Fitting a minibinder to the helical face of a hemerythrin-like protein

How does a small binder hold on to a surface where greasy and charged side chains sit side by side? Covering nonpolar groups releases water, but covering polar ones takes away hydrogen bonds that have to be replaced. That was the problem posed by this helical site on a hemerythrin-like metal-binding protein from Desulfobacterales. All structures and changes in binding described here were computed, and none was confirmed by measurement.

The target sequence was: MSEKLIWLPAYQVGEPEIDLQHKKLFKMINALQSEYESGNNKTNIQNILEEMGNYLNTHFSCEEGYLKNHPNLAKHRKEHWMFVEKTMKYTRDFDANDAIFEYDILDFLKRWLVNHVLNTDIVFFRELKKQSAVKPDCKCSNQS

The 67-residue starting binder was: QRSLSRSTAWILAGFRYVYTLVMNGLISLDEAIEYMRELARLAGFSERFLRRALRRVIRDYRRKQRQ

Computed backbone of the complex, before any changes:
């Protein structure tokens, strides 16, 4: 059994709302792991996965909103899309084979989230911050 | 509490993600339709189900554009 996720300062992207959402995702993954370790209750696991799916929809769209002026947003969205595709496949496999599901999705979620935060989110938010220092004209609250 | 199909739950989450993107202006309506077709293909949903979902998204999008 691998260790639970621990939030580290190195994971901060520098946008408080996104950082809080990432922390909550870490907690949800740890809750999923605790459920596997304490009894593997299928109903509880299904409820956690459904809550995660709903929260990730909110998180991905919020993150893409912050990054809307980034020139490579389409590449970032592709990573979110690939996550959606992968989790759909894991959910179907869970229905078909409990033994394989036990740690495959948990391991995927841990590795994907940490890698995405460290190698994509941090990079994109740093690049956007450099662009903002050049004074972009487009803001969420400014229509004129 | 009778559990929903696990595939259905994640498909709904995927459709909600695309819906939120288009309603917030982050993707075009055409892009949203393409994404929803792909989600339905991955999930194995019928063309009838997909058409009903697309009609709802198009209706809601048009109503938002008029406001």
């Amino acid at each position: 059994m691998s260790e639970k996720l621990i939030w580290l300062p190195a994971y901060q992207v520098g946008e408080p709302e996104i950082d809080l959402q990432h922390k909550k995702l870490f907690k949800m993954i740890n809750a999923l792991q605790s459920e596997y370790e304490s009894g593997n209750n299928k109903t509880n696991i299904q409820n956690i996965l459904e809550e995660m799916g709903n929260y990730l929809n909110t998180h991905f769209s919020c993150e893409e909103g912050y990054l809307k002026n980034h020139p490579n947003l389409a590449k970032h969205r592709k990573e979110h899309w690939m996550f959606v595709e992968k989790t759909m496949k894991y959910t179907r496999d869970f229905d078909a084979n409990d033994a394989i599901f036990e740690y495959d999705i948990l391991d995927f979620l841990k590795r994907w989230l940490v890698n995405h935060v460290l190698n994509t989110d941090i990079v994109f938010f740093r690049e956007l911050k450099k662009q903002s220092a050049v004074k972009p004209d487009c803001k969420c609250s400014n229509q004129s | 509490q009778r559990s929903l199909s696990r595939s259905t739950a994640w498909i709904l989450a995927g459709f909600r993600y695309v819906y939120t993107l288009v309603m917030n202006g982050l993707i075009s309506l055409d892009e949203a339709i393409e994404y929803m077709r792909e989600l339905a293909r991955l999930a194995g949903f019928s063309e009838r189900f997909l058409r009903r979902a697309l009609r709802r998204v198009i209706r809601d999008y048009r109503r938002k554009q008029r406001q």

Each mutant was made from the best design so far, which I call the reference, and compared with it. The first reference was the starting binder, which could not be placed on the target with confidence.

The L26P/E38P mutant was predicted to engage the target more weakly. Neither it nor the reference had a reliable pose, so contacts could not explain why. Binder position 26 lay in a loop and 38 in the second helix, where proline, lacking a backbone NH, may have disturbed the fold.

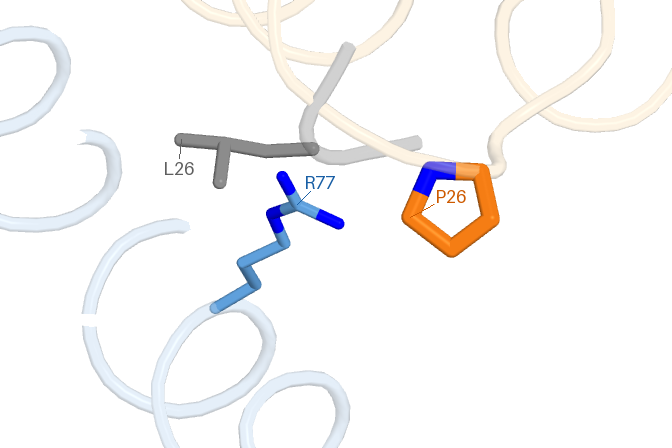
L26P near target R77, with the old binder laid onto the new pose; in close-ups the old side chain is gray, the new one orange and target residues blue. Throughout, dashed lines are the polar contacts of just the one model drawn; the text goes by what most predictions agree on, which may be fewer bonds.

With L21->K, the modelled binding was worse than the reference's. This put a positive charge in place of a hydrophobic side chain on the binder's first helix. The pose remained uncertain, so no particular contact could be blamed.

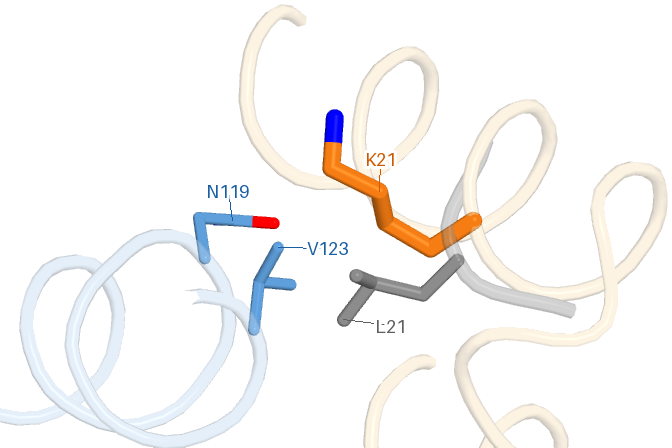
L21K with target N119 and V123, the old binder laid onto the new pose.

A13->S came out as a neutral mutation for predicted binding. It added only a hydroxyl to the first helix and left the placement unresolved. The starting binder remained the reference.

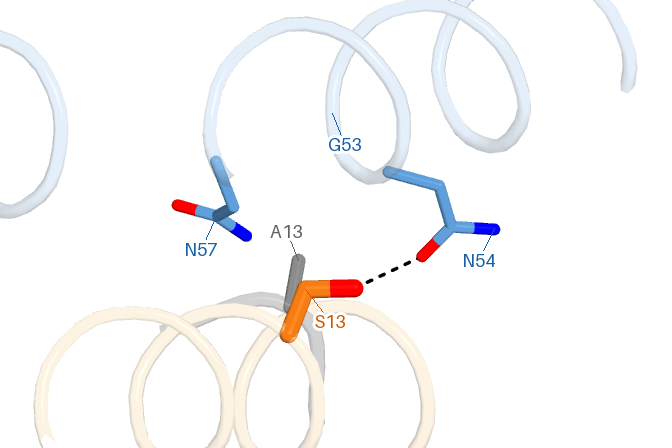
A13S with target G53, N54 and N57.

When the binder took on G14->W, the result was a large improvement in predicted binding. There was now a credible pose, with the new tryptophan on the first helix lying against target L56, N57, F60, F83, V84 and M88. Glycine had offered this mostly hydrophobic patch no side chain, so the broad indole probably supplied an anchor. Removing a glycine may also have steadied the helix. This mutant became the reference.

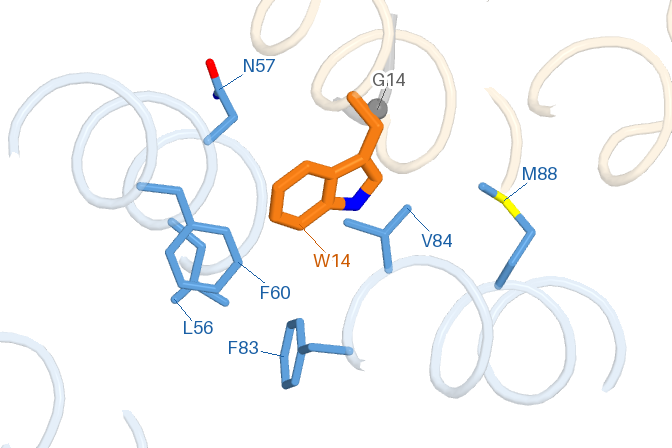
G14W with target L56, N57, F60, F83, V84 and M88.

The R6->L mutant's computed engagement with the target was stronger. Arginine, early in the first helix, had touched target Q46, hydrogen bonded to N47 and formed a salt bridge with E50. Leucine gave up those two polar links but packed against Q46, L49, E50, T91 and F94, keeping a backbone hydrogen bond to D95. Nearby, binder L4 gained a backbone hydrogen bond to target Q46, and binder S7 reached target T91. Covering nonpolar surface was apparently worth more than the salt bridge, which had to compete with water. L6 was carried forward.

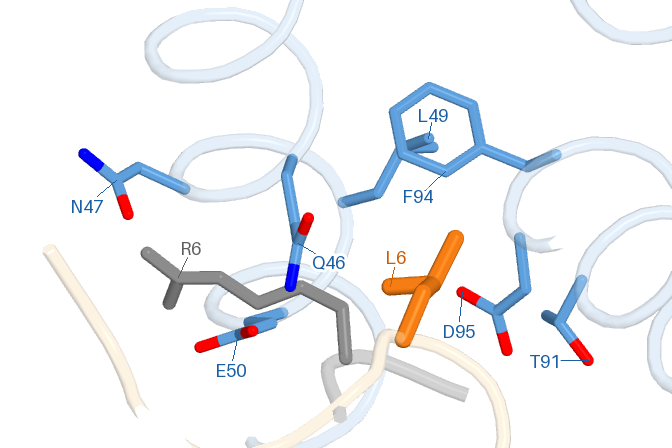
R6L with target Q46, N47, L49, E50, T91, F94 and D95.

After A43->D, the target was expected to be bound about as well as before. Alanine on the second helix had only grazed target M88 and R92. Aspartate rested against M88 but formed no salt bridge with R92. Binder Y17 and V18 also picked up target W81, to no evident benefit, and the mutation was not kept.

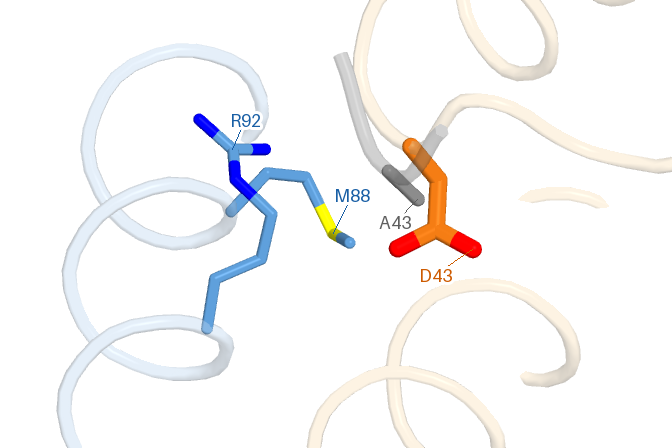
A43D with target M88 and R92.

L6F/Y35H amounted to a neutral change in predicted binding. Phenylalanine kept the leucine's contacts and added target Y90, while histidine on the second helix held target W81 but lost the tyrosine's contact with R77. Smaller contacts came and went elsewhere. Either both substitutions were tolerated or their effects cancelled, and the reference stayed.

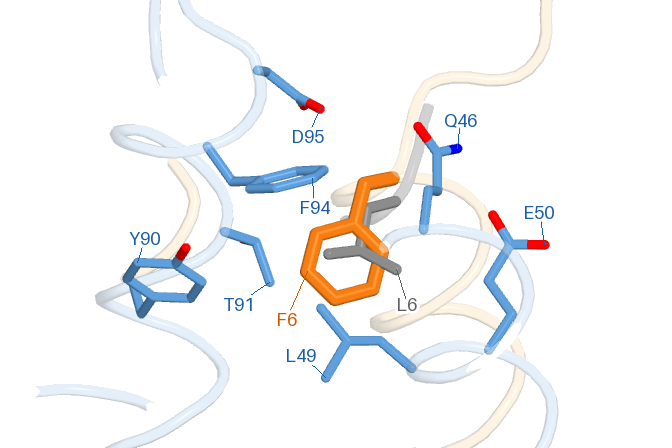
L6F with target Q46, L49, E50, Y90, T91, F94 and D95.

Giving the binder L39V/L42Y resulted in a loss of predicted binding. On the second helix, L39 had packed against target W81, and L42 had lain against E85 with a backbone hydrogen bond to R92. The shorter valine merely brushed E85 and M88, and the bulkier tyrosine made only glancing contact with E85, K89 and R92. The hydrogen bond from binder L26's backbone to target R77 also went. This suggested a poorer seating of the helix, though I could not assign it to either mutation.

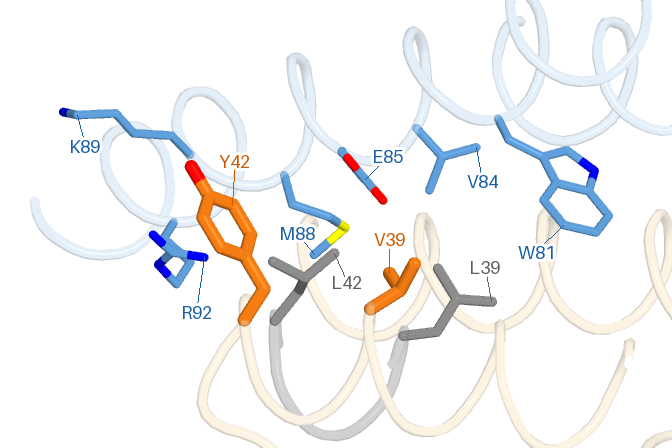
L39V and L42Y with target W81, V84, E85, M88, K89 and R92.

The L6F/W10F mutant's modelled hold on the target weakened sharply. Binder W10, on the first helix, had hydrogen bonded to the backbone of target L49 and packed against L49, G53, T87 and T91. Phenylalanine, with no ring NH, lost that bond and the L49 packing. F6 kept its packing partners but lost the backbone bond to target D95, and binder L4 lost its bond to Q46. The start of the helix seemed to have loosened. Since F6 had appeared in a neutral mutant, it was unlikely to be the whole cause.

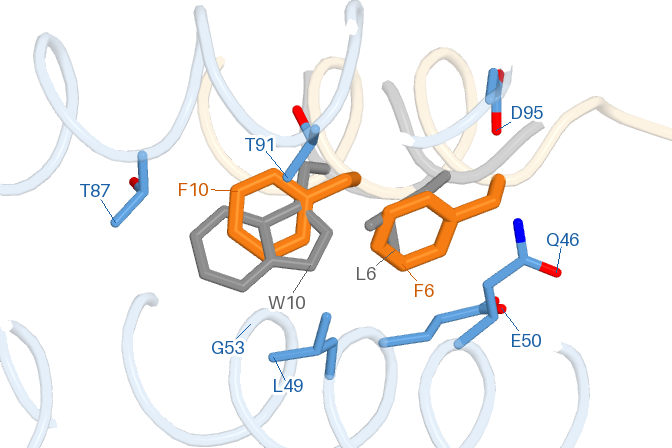
L6F and W10F with target Q46, L49, E50, G53, T87, T91 and D95.

With I11A/N24M, the target was predicted to be bound better than by the reference. Both positions were on the first helix. Alanine still touched target M88, as isoleucine had, and methionine lightly reached target S61 and G65, where asparagine had made no lasting contact. Among the neighbours, binder W14 gained a hydrogen bond to target T87, W10 reached target L56, and S7 reached target R92. A smaller residue at 11 may have let the helix settle, and both new residues favor helices, but their contributions were not separated. This pair joined the reference.

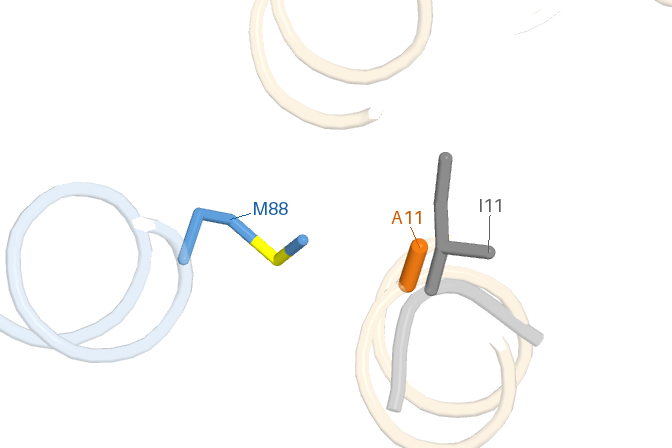
I11A with target M88.

W10->V proved roughly neutral for computed binding. Tryptophan had been touching target L49, M52, G53, L56, T87 and T91 and bonding to the L49 backbone, whereas valine touched only T91. The contacts did not explain why so much could go at so little cost. In this reference, at least, the indole looked dispensable, although W10 was retained.

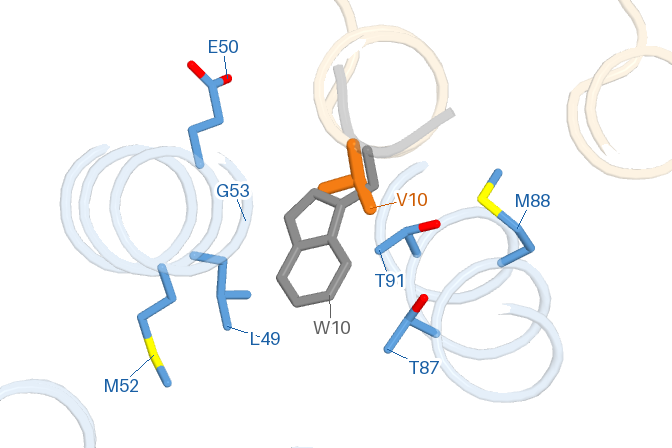
W10V with target L49, E50, M52, G53, T87, M88 and T91.

Adopting L42->M brought no real change in predicted binding. Methionine, flexible and close to leucine in size, reproduced the packing on target E85 and M88 and the backbone bond to R92. Binder E38 lost its contact with target W81 but also moved away from the like charge of target E85, perhaps an even trade. The reference kept L42.

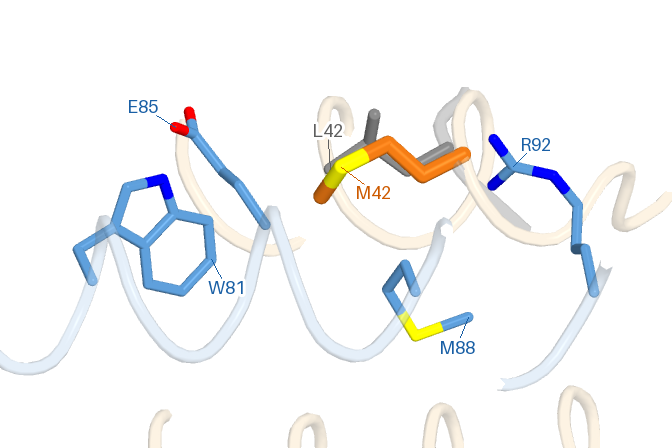
L42M with target W81, E85, M88 and R92.

The L6F/L26F mutant was modelled as engaging the target less well. F6 matched the contacts of L6. In the loop, however, L26 had packed against target E64 and K68 and made a backbone hydrogen bond to R77, and phenylalanine exchanged all of that for a contact with G65. Binder W10 also shifted, though the valine mutant had suggested its contacts mattered little. I suspected the loop, without a single mutant to confirm it.

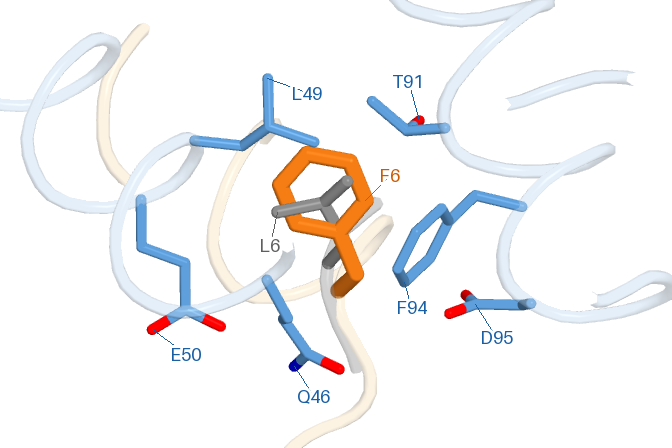
L6F with target Q46, L49, E50, T91, F94 and D95.

Following L6I/W10F, expected binding stayed level with the reference, which was retained. Isoleucine preserved all the leucine's contacts, including the backbone bond to target D95. F10 lost the hydrogen bond to target L49 and the reach to M52 and L56, but still packed against L49, G53, T87 and T91. Phenylalanine at 10 was therefore tolerable here. The steep predicted drop with L6F/W10F may have come from pairing two phenyl rings a turn apart, or from the older reference, which lacked A11 and M24.

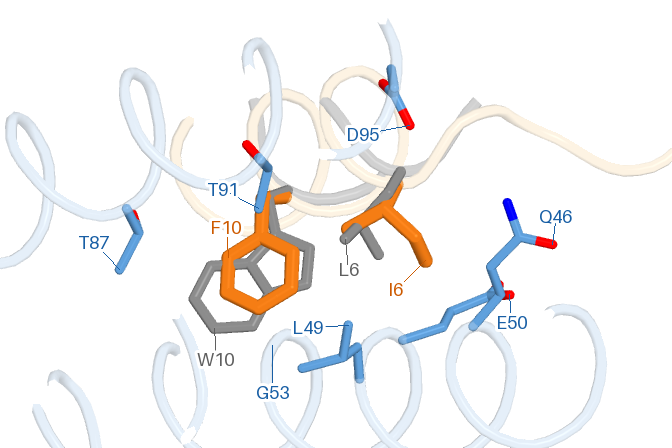
L6I and W10F with target Q46, L49, E50, G53, T87, T91 and D95.

A13Q/Y17N was a major downgrade to predicted binding. Binder Y17, on the first helix, had stretched across target N57, F60, S61, E64 and V84 and hydrogen bonded to E64. Asparagine bonded to N57 and S61 but reached none of the others. At 13, alanine had sat against target N57, whereas glutamine lay against G53 and N54 with a backbone bond to N57. The new polar links apparently could not replace the aromatic packing.

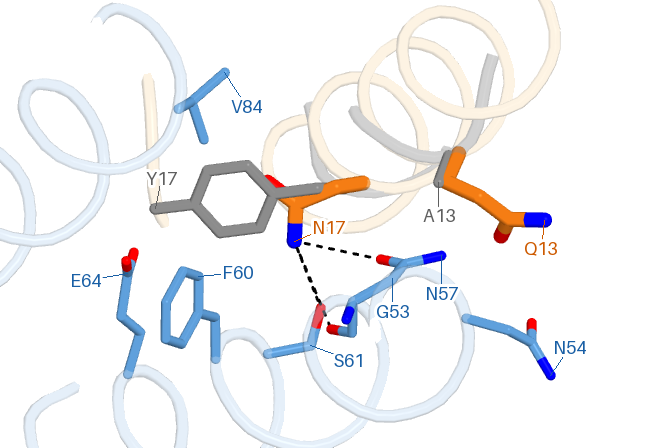
A13Q and Y17N with target G53, N54, N57, F60, S61, E64 and V84.

When the binder took Y17->N alone, the result was a clear but smaller loss of predicted binding. Asparagine again bonded to target N57 and S61 while giving up F60, V84 and E64. This isolated a cost for replacing the tyrosine, plausibly because its ring covered hydrophobic surface while its hydroxyl reached the acid. It also implied that Q13 had added to the damage in the double mutant, perhaps by crowding a close approach between helices.

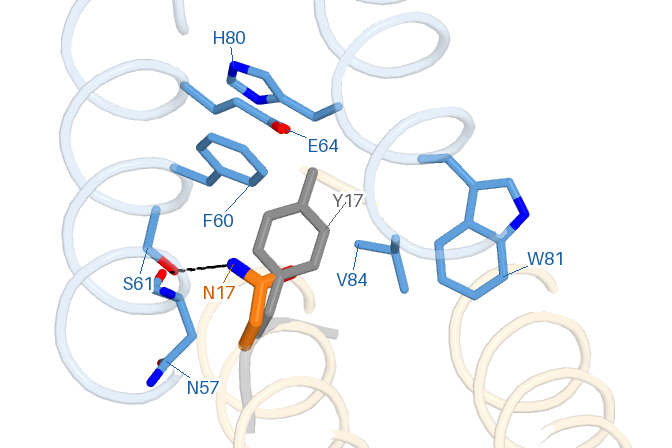
Y17N with target N57, F60, S61, E64, H80, W81 and V84.

The S7->N mutant's predicted engagement held steady. Serine, early in the first helix, had touched target T91 and R92 and bonded to D95 through both side chain and backbone. Asparagine kept only the backbone bond, which suggested that the serine's side-chain contacts contributed little. The mutation was not kept.

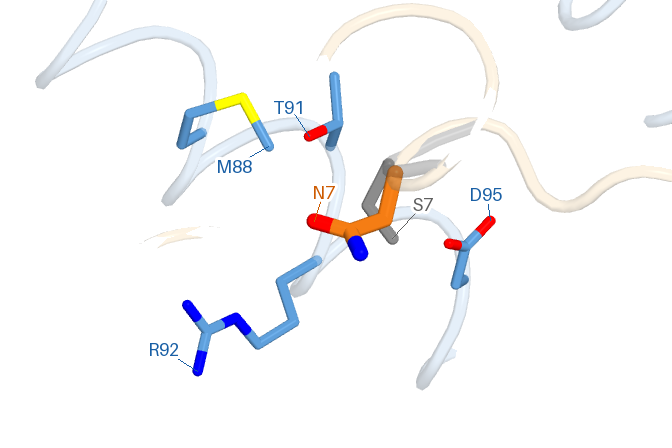
S7N with target M88, T91, R92 and D95.

The best design overall was the starting binder with R6L/I11A/G14W/N24M. It had a confidently modelled interface and was predicted to bind far better than the start.

Its sequence was: QRSLSLSTAWALAWFRYVYTLVMMGLISLDEAIEYMRELARLAGFSERFLRRALRRVIRDYRRKQRQ

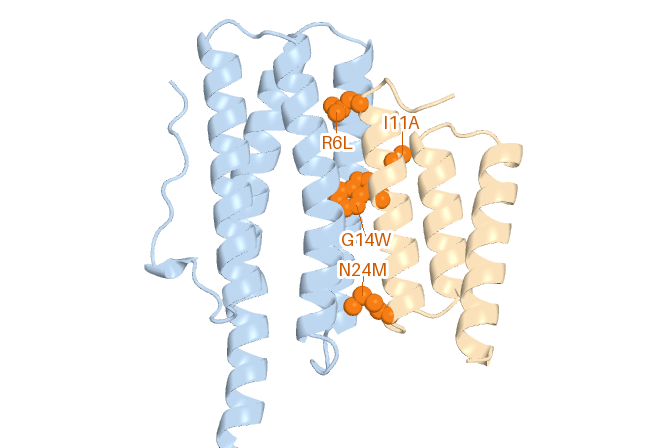
The final complex, with the target pale blue, the binder pale orange and side chains that differ from the start as orange spheres.

Taken together, the predictions favored a first helix that laid nonpolar side chains along the target. The best-supported positions were W14 on the patch around target L56, F60, F83 and V84, Y17 spanning target F60 and V84 to bond with E64, and a hydrophobic residue at 6 against target L49 and F94. Leucine served there, and isoleucine looked acceptable, while phenylalanine never appeared in an improved mutant. A11 and M24 were favored as a pair. Binder position 10 was more forgiving than its contacts suggested, and N7, M42 and D43 were each tolerated.

On less direct evidence, the predictions also favored a small residue at binder position 13, leucine at 21, leucine in the loop at 26 beside target E64 and K68, and leucine-like side chains at 39 and 42 near target M88. They argued against glycine at 14, arginine at 6, phenylalanines at both 6 and 10, prolines at 26 and 38 together, and trading the ring at 17 for a short polar side chain, even one that made new hydrogen bonds.